A lone tyrosine, the only aromatic side chain in the site, sat among charged, polar and small residues along one helical face of the target. That target was an NTP pyrophosphohydrolase MazG putative catalytic core domain-containing protein from a marine sediment metagenome.

Target sequence: MPYIPQERRQELYPLISKVAGEIQAAVESGIGKRGGEVNFVICSLVDMLYDRNYTELSAAIGDVECAKHEIQRRLLDPYENEKITENGDVFA

Starting minibinder, 87 residues: HHLSPAQKANQDAQAQAVRNAMQVLIDQTQELWDENKALRRQVEENEGDEKKVAELRAQIAETLGKIRALTAILEILLPILRAIQAQ

The two are predicted to dock like this:
């Protein structure tokens, strides 16, 4: 889960902000597309940190799935709940 | 080989001061990321108004420049923190 100790967040944040800034600058200048850039970063981290064997790659898939699930839970679902309130539900 | 209790307490205090300074800069950087996102939303909202879009894109570039500067300061502080903790 991404809720690591604050000290580790402080140490990783500068590196993450640097990557995010370079991606956004490339998107703004028209030389990059956000989706491809983000995908490359995620896949590159997996390639660098996990060995090429079944146990390690299965763990990597699980870790990426946990990140995807947390984004859906914390970011997407609240947004969609706001849309239900604004525009009405589609399920009875 | 081991630090005295007073030396360890001083080392911890120095490290915490650097971490506090880093957190201030991280919070400021996060505010700039929020501003950057808001400006990008305004570009979408003003599609077709070429003058307004150009002004918004200049402001976006300015926020990215500030983010880059704060990030560079944070990158200088990180090895300082690690050097204190390695003493």
């Amino acid at each position: 889960m991404p809720y690591i100790p604050q000290e580790r967040r402080q140490e990783l944040y500068p590196l993450i902000s640097k990557v995010a800034g370079e991606i956004q600058a490339a998107v703004e200048s028209g030389i990059g597309k956000r989706g491809g850039e983000v995908n490359f970063v995620i896949c590159s981290l997996v390639d660098m940190l996990y060995d090429r064997n079944y146990t390690e790659l299965s763990a990597a898939i699980g870790d990426v799935e946990c990140a995807k699930h947390e984004i859906q839970r914390r970011l997407l679902d609240p947004y969609e709940n706001e849309k239900i309130t604004e525009n009405g539900d589609v399920f009875a | 080989h081991h630090l005295s209790p007073a030396q360890k307490a001083n080392q911890d205090a120095q490290a915490q001061a650097v971490r506090n300074a880093m957190q201030v800069l991280i919070d400021q950087t996060q505010e700039l990321w929020d501003e950057n996102k808001a400006l990008r939303r305004q570009v979408e909202e003003n599609e077709g108004d070429e003058k307004k879009v150009a002004e918004l894109r200049a402001q976006i570039a300015e926020t990215l420049g500030k983010i880059r500067a704060l990030t560079a300061i944070l990158e200088i502080l990180l090895p300082i923190l690690r050097a204190i903790q390695a003493q």

All structures and outcomes here were predicted by computation, and none was measured. Each replacement was made in the binder, on the current lead (the best design at that point). Target residues are marked as such, and all others belong to the binder.

## Variant 1: p.Leu64Val

The p.Leu64Val variant was predicted to bind worse than the starting design. Leu64, on helix 2, had rested against target Gln24, whereas valine only grazed target Gly21, Gln24 and Ala25. The shorter side chain probably lacked the reach to fill this spot. Two polar links also disappeared, from Arg19 to target Glu7 and from Trp33 to target Ser17.

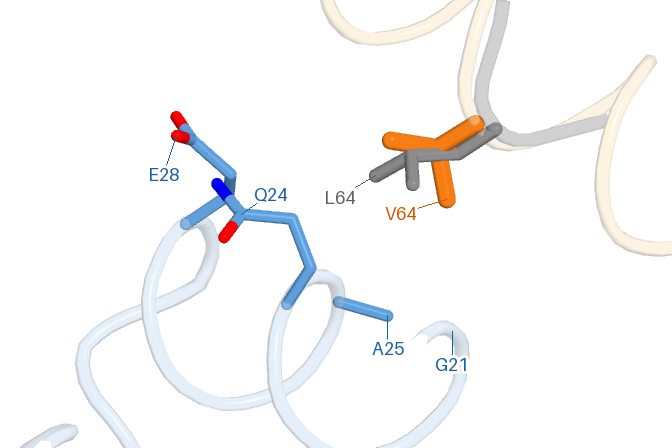
Position 64 in p.Leu64Val, with the old side chain gray, the new one orange, and target Gly21, Gln24, Ala25 and Glu28 blue. In every panel, a dashed line is a polar contact in that particular model; the text follows the consensus of the predictions, so the two can differ.

## Variant 2: p.Trp33Leu

The binder with p.Trp33Leu was a weaker predicted hit than the current lead. On helix 1, Trp33 had covered target Ala20, Gly21 and Gln24 and hydrogen-bonded to target Ser17. Leucine kept only the Ala20 packing and made a backbone hydrogen bond with target Gln24. Small target residues probably left room for a broad ring, and new hydrogen bonds from Gln30 and Asn36 did not compensate.

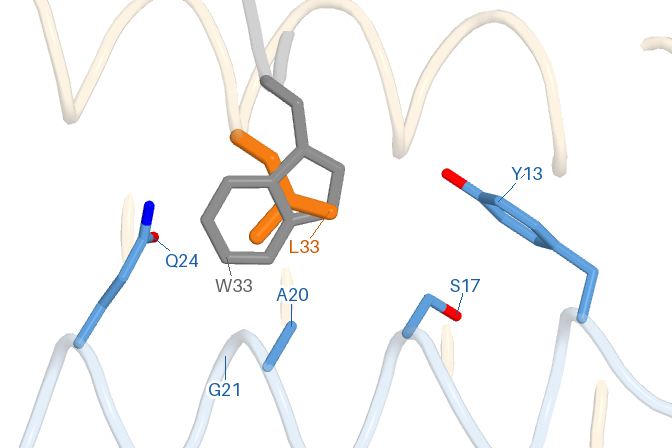
p.Trp33Leu beside target Tyr13, Ser17, Ala20, Gly21 and Gln24.

## Variant 3: p.Ile26Val, p.Leu64His, p.Leu78Lys

With p.Ile26Val, p.Leu64His and p.Leu78Lys together, predicted binding deteriorated sharply. The original residues had packed against target Gln10 and Tyr13 (Ile26), Gln24 (Leu64) and Glu11 (Leu78). The variant could not be placed reliably on the target, and the loss could not be assigned to one replacement.

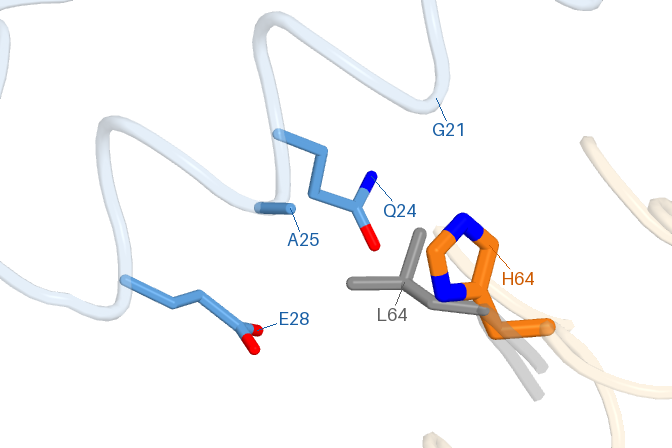
p.Leu64His beside target Gly21, Gln24, Ala25 and Glu28.

## Variant 4: p.Leu78Lys

Bearing p.Leu78Lys alone, the binder was predicted to bind less strongly. Leu78, on helix 2, had lain against target Glu11. Lysine might have paired with that glutamate, but no dependable binding geometry emerged. Nonpolar packing may have mattered more here than opposite charge.

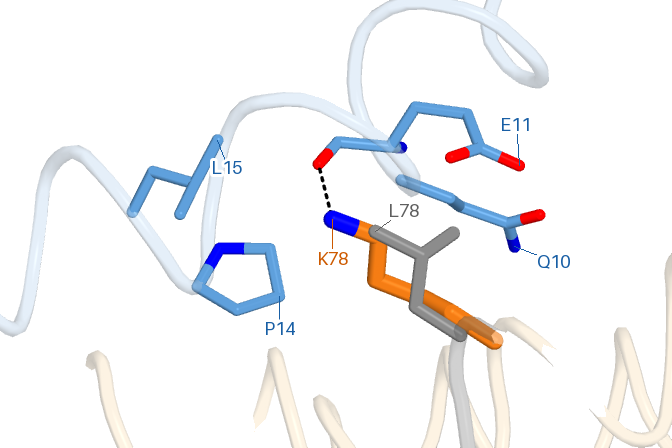
p.Leu78Lys beside target Gln10, Glu11, Pro14 and Leu15.

## Variant 5: p.Arg19Met

Versus the current lead, p.Arg19Met bound worse in the prediction. Arg19, on helix 1, had formed salt bridges with target Glu7 and Glu11, plus hydrogen bonds to target Gln10 and the Glu7 backbone. Methionine had only a backbone hydrogen bond with target Gln10. Losing a positive charge at this acidic patch probably outweighed a new hydrogen bond from Gln85 to target Glu7.

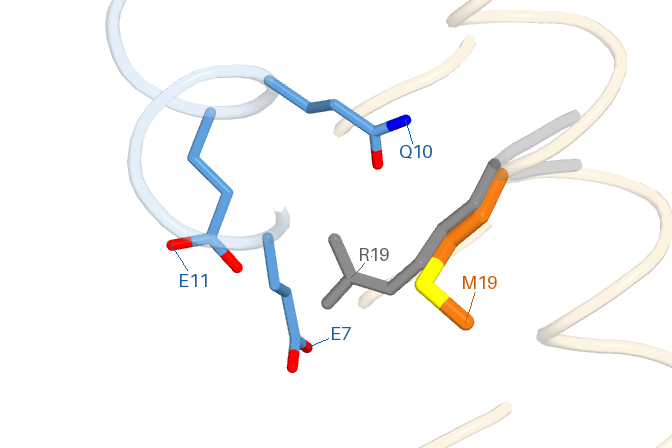
p.Arg19Met beside target Glu7, Gln10 and Glu11.

## Variant 6: p.Arg19Lys, p.Ile26Tyr, p.Leu78His

Predicted binding with p.Arg19Lys, p.Ile26Tyr and p.Leu78His trailed far behind that of the current lead. The three original residues had together engaged target Glu7, Gln10, Glu11 and Tyr13. Lysine preserved the charge at position 19, but the modelled complex was too uncertain to show what caused the decline.

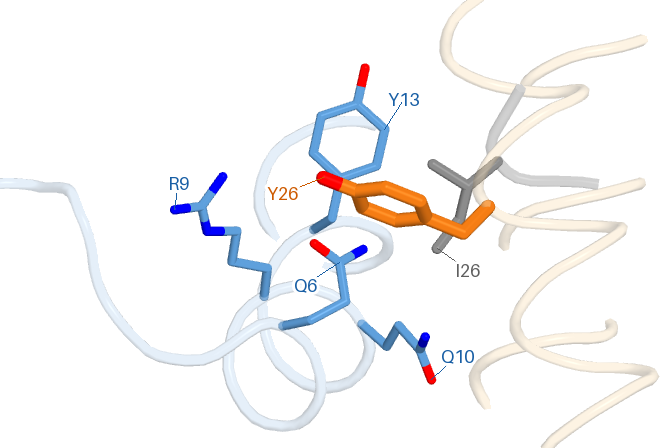
p.Ile26Tyr beside target Gln6, Arg9, Gln10 and Tyr13.

## Variant 7: p.Ile26Val

The p.Ile26Val variant was predicted to bind worse. Isoleucine, on helix 1, had spanned target Gln10 and Tyr13, while valine, one carbon smaller, reached only the tyrosine. Arg19 also lost its hydrogen bonds to target Glu7 and Gln10, suggesting that Ile26 helped seat the nearby polar network.

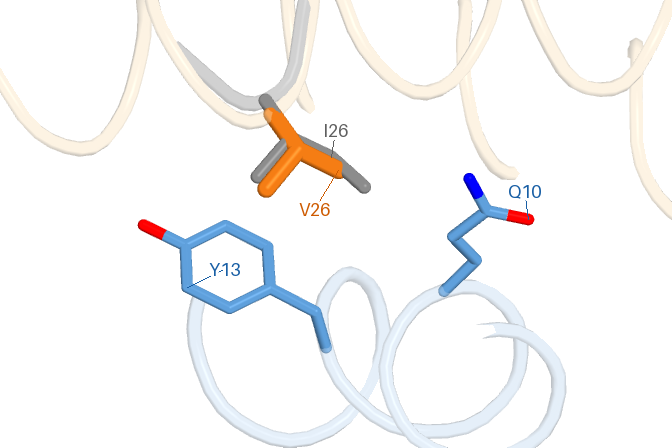
p.Ile26Val beside target Gln10 and Tyr13.

## Variant 8: p.Arg19Phe

The binder with p.Arg19Phe was a weaker computed hit than the current lead. The ring lay against target Glu7 and Gln10, and Met22 gained packing on that glutamine, but arginine's salt bridges were gone. Nonpolar contact seemed a poor substitute for charge pairing here.

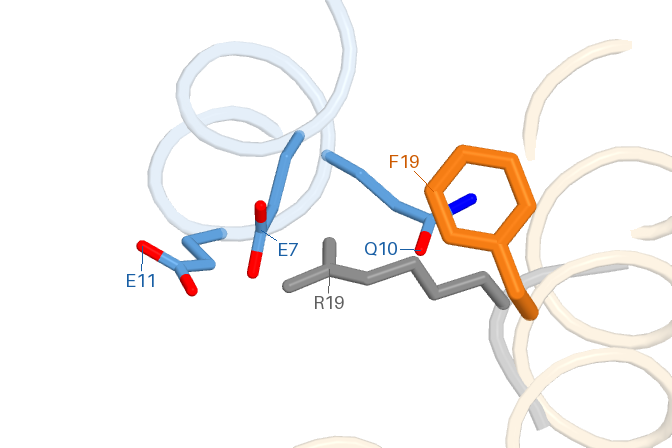
p.Arg19Phe beside target Glu7, Gln10 and Glu11.

## Variant 9: p.Glu75Leu

With p.Glu75Leu, predicted binding improved. Glu75, on helix 2, had contacted only target Lys18, through packing and a salt bridge. Leucine kept the packing and extended it to target Pro14 and Leu15. Covering this nonpolar patch was probably worth more than that salt bridge and the one Arg19 lost with target Glu7. The replacement was carried forward.

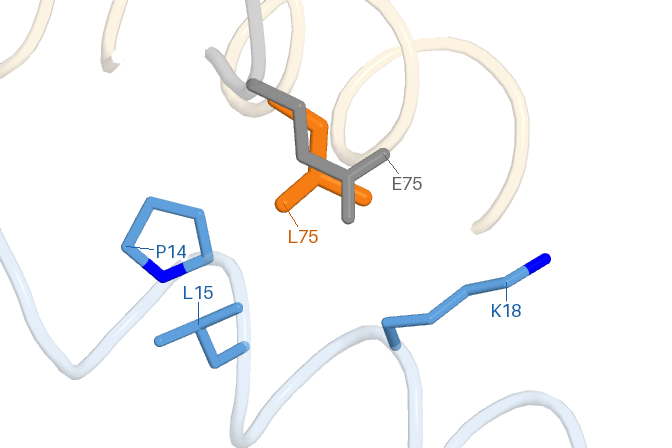
p.Glu75Leu beside target Pro14, Leu15 and Lys18.

## Variant 10: p.Gln7Glu

Bearing p.Gln7Glu, the binder had about the same predicted affinity. Neither side chain, early in helix 1, made lasting contact with the target, so the added charge had no evident partner. It was not kept.

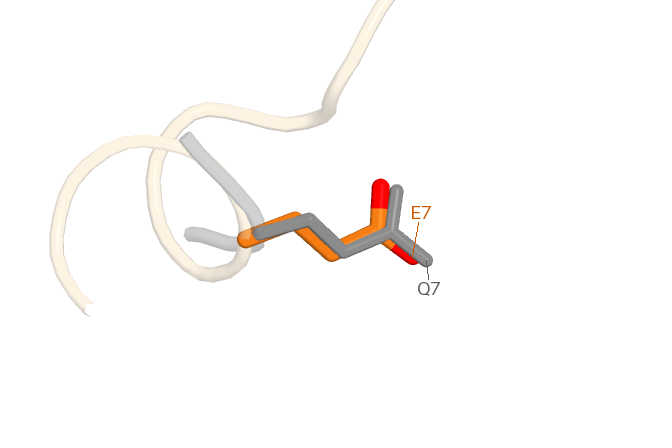
p.Gln7Glu, with no target residue close enough to draw.

## Variant 11: p.Arg82Glu

Versus the current lead, p.Arg82Glu was predicted to bind about equally well. Arg82, on helix 2, had sat near the similarly charged target Arg8, and glutamate found no stable partner. Removing that possible repulsion brought no clear benefit, and Arg82 stayed.

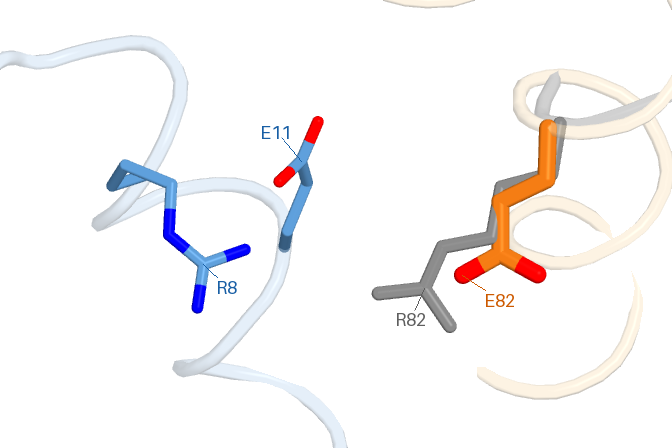
p.Arg82Glu beside target Arg8 and Glu11.

## Variant 12: p.Arg19Tyr

Modelled binding by p.Arg19Tyr trailed that of the current lead. Tyrosine leaned on target Gln10 and made a backbone hydrogen bond with it, but gave up the contacts with target Glu7 and the salt bridge to target Glu11. As with methionine and phenylalanine, a neutral side chain appeared ill-suited to these glutamates.

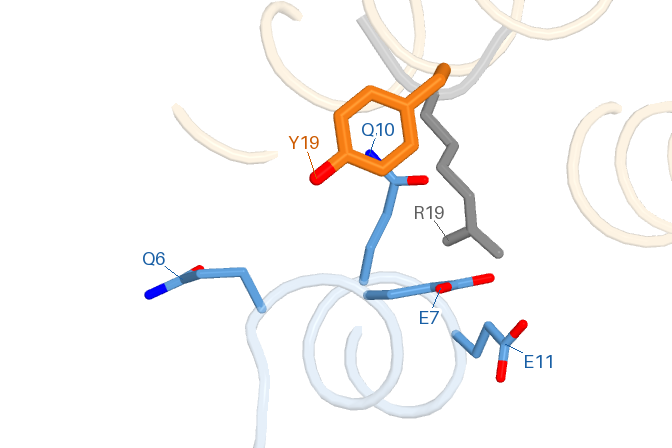
p.Arg19Tyr beside target Gln6, Glu7, Gln10 and Glu11.

## Variant 13: p.Arg40Ser, p.Leu75Arg, p.Gln85His

With p.Arg40Ser, p.Leu75Arg and p.Gln85His, predicted binding deteriorated greatly. Arg75 lost target Leu15 and put a positive charge beside target Lys18. Ser40 no longer reached target Gln24, His85 lost a faint contact with target Glu11, and the salt bridge from Arg68 to target Glu22 disappeared. Repulsion at position 75 was a plausible contributor, though it was not isolated.

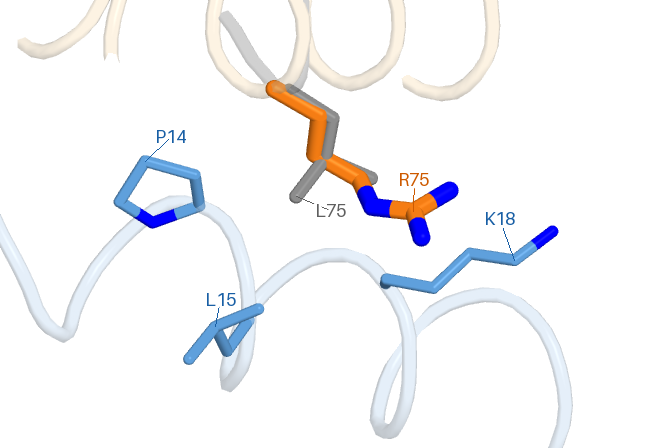
p.Leu75Arg beside target Pro14, Leu15 and Lys18.

## Variant 14: p.Leu64His

The binder with p.Leu64His alone was a weaker predicted hit. Leucine had packed against target Gln24 and Ala25. Histidine traded the alanine for target Gly21, hydrogen-bonding to its backbone, while Arg40 lost its packing on target Gln24. Taken with the valine result, this suggested a preference for leucine's reach and nonpolar shape.

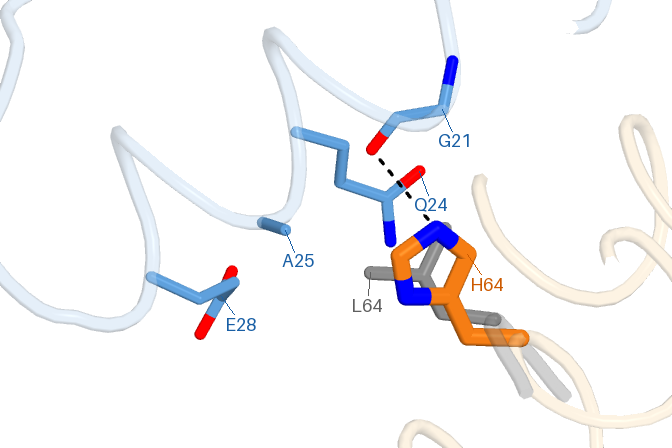
p.Leu64His beside target Gly21, Gln24, Ala25 and Glu28.

## Variant 15: p.Thr29Ser, p.Ile60Lys, p.Leu78Tyr

For p.Thr29Ser, p.Ile60Lys and p.Leu78Tyr, computed binding fell steeply. The original side chains had rested on target Tyr13, Glu28 and Glu11, respectively. Disturbed packing on both binder helices was a possible cause, but the new contacts could not be modelled reliably.

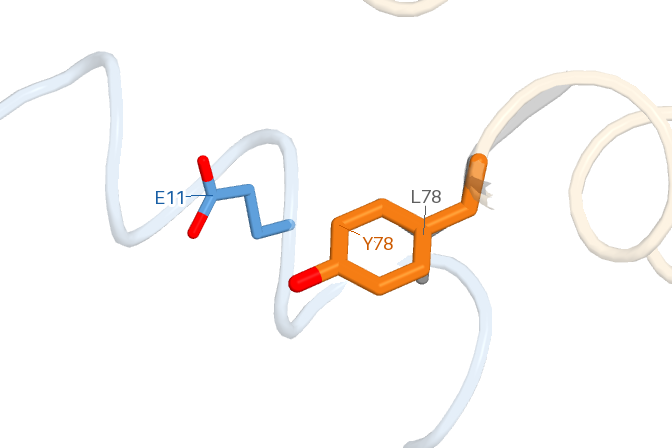
p.Leu78Tyr beside target Glu11, with the variant laid onto the earlier design's pose.

## Variant 16: p.Ala15Glu

Bearing p.Ala15Glu, the binder was predicted to bind more strongly. Ala15, on helix 1, had made no persistent contact, and glutamate merely came near the like-charged target Glu7, which did not explain the gain. Leu81 and Gln85 picked up contacts with target Glu11, so the effect may have been indirect. The replacement joined the current lead.

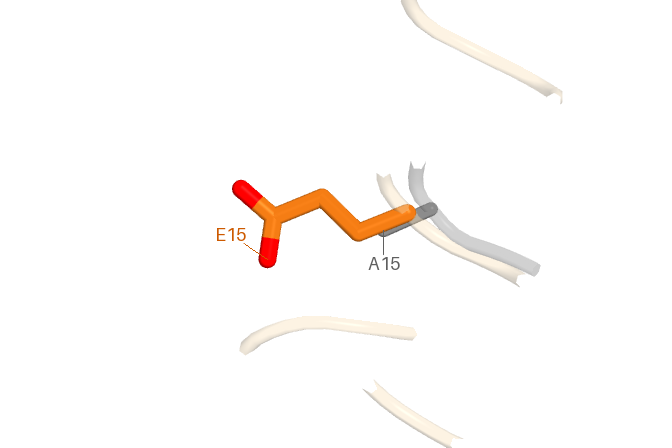
p.Ala15Glu, with no target residue close enough to draw.

## Variant 17: p.Met22Tyr, p.Asn36Thr, p.Leu74Trp

Versus the current lead, p.Met22Tyr, p.Asn36Thr and p.Leu74Trp together were predicted to bind far worse. Tyr22 only brushed target Gln10, and Thr36 lost a slight contact with target Gln24. Position 74 moved from target Tyr13 and Pro14 to target Glu11, Pro14 and Leu15. Thr71 lost target Ser17 and Leu75 lost target Pro14, so the bulky tryptophan may have unsettled its helix 2 neighbours, although it was not tested alone.

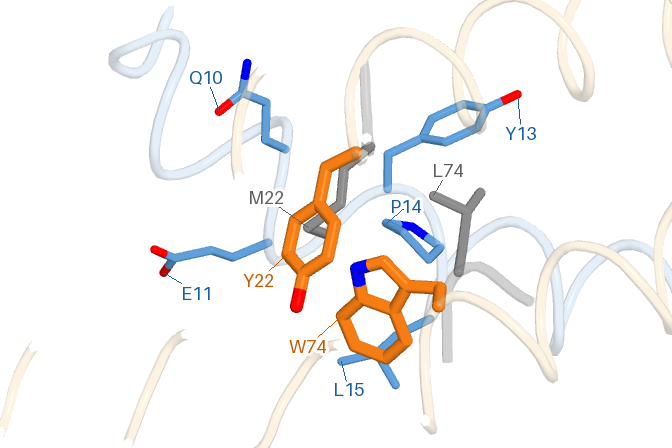
p.Leu74Trp and p.Met22Tyr beside target Gln10, Glu11, Tyr13, Pro14 and Leu15.

## Variant 18: p.Gln30Ile, p.Asn36Met, p.Arg68Gln

Predicted binding with p.Gln30Ile, p.Asn36Met and p.Arg68Gln surpassed that of the current lead. On helix 1, Ile30 settled against target Tyr13 and Met36 against target Gln24, where the polar originals had hardly made contact. Gln68 gave up a salt bridge with target Glu22. Added nonpolar packing could account for the gain, but no single replacement could be credited. All three were carried forward.

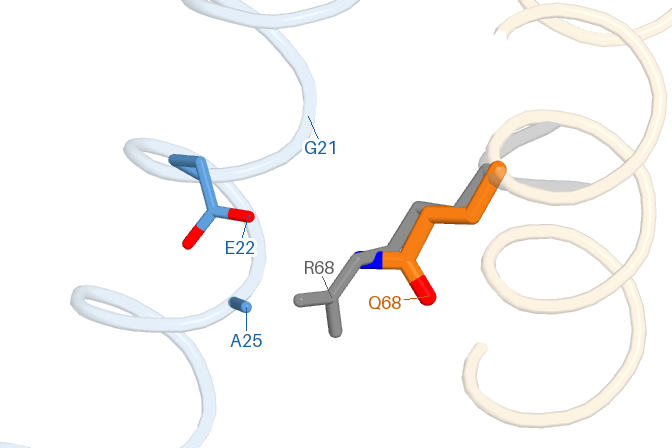
p.Arg68Gln beside target Gly21, Glu22 and Ala25.

## Variant 19: p.Trp33Val

The p.Trp33Val variant was predicted to bind worse. Valine kept neither the hydrogen bond to target Ser17 nor the packing across target Ala20, Gly21 and Gln24. Like leucine, it was probably too small and lacked the ring's hydrogen-bond donor.

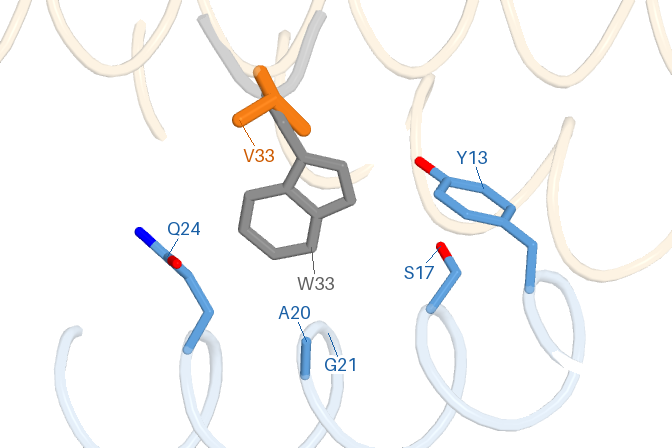
p.Trp33Val beside target Tyr13, Ser17, Ala20, Gly21 and Gln24.

## Final design

Variant 18 was the best overall and was predicted to bind far better than the start. It carried p.Ala15Glu, p.Gln30Ile, p.Asn36Met, p.Arg68Gln and p.Glu75Leu.

Final sequence: HHLSPAQKANQDAQEQAVRNAMQVLIDQTIELWDEMKALRRQVEENEGDEKKVAELRAQIAETLGKIQALTAILLILLPILRAIQAQ

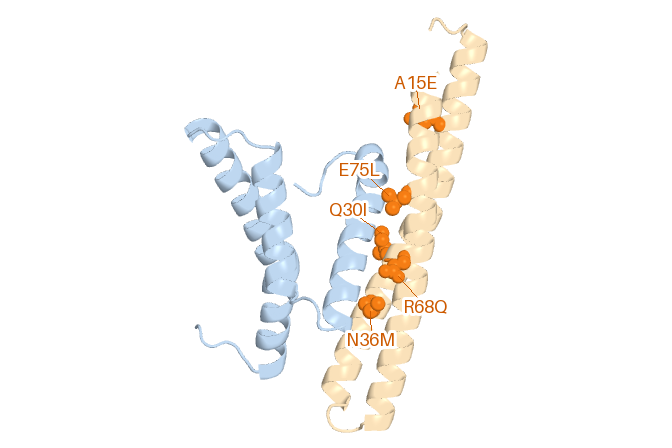
The whole final complex, with the target pale blue, the binder pale orange, and side chains that differ from the start as orange spheres.

## What the predictions favored

The predictions favored a nonpolar strip across both binder helices, held by a few polar anchors. Arg19 suited the patch of target Glu7, Gln10 and Glu11, and Trp33 combined broad cover of target Ala20 and Gly21 with a hydrogen bond to target Ser17. Single replacements also supported isoleucine at 26 and leucine at 64, 75 and 78, even beside charged target residues. Glu15 helped for unclear reasons, while Ile30, Met36 and Gln68 were supported only as a group. Thr71 and Arg57 paired with target Ser17 and Glu28 but were never varied.

The predictions disfavored neutral residues at 19, smaller side chains at 26, 33 and 64, histidine at 64 and lysine at 78. Changing the charge at 7 or 82 made little difference.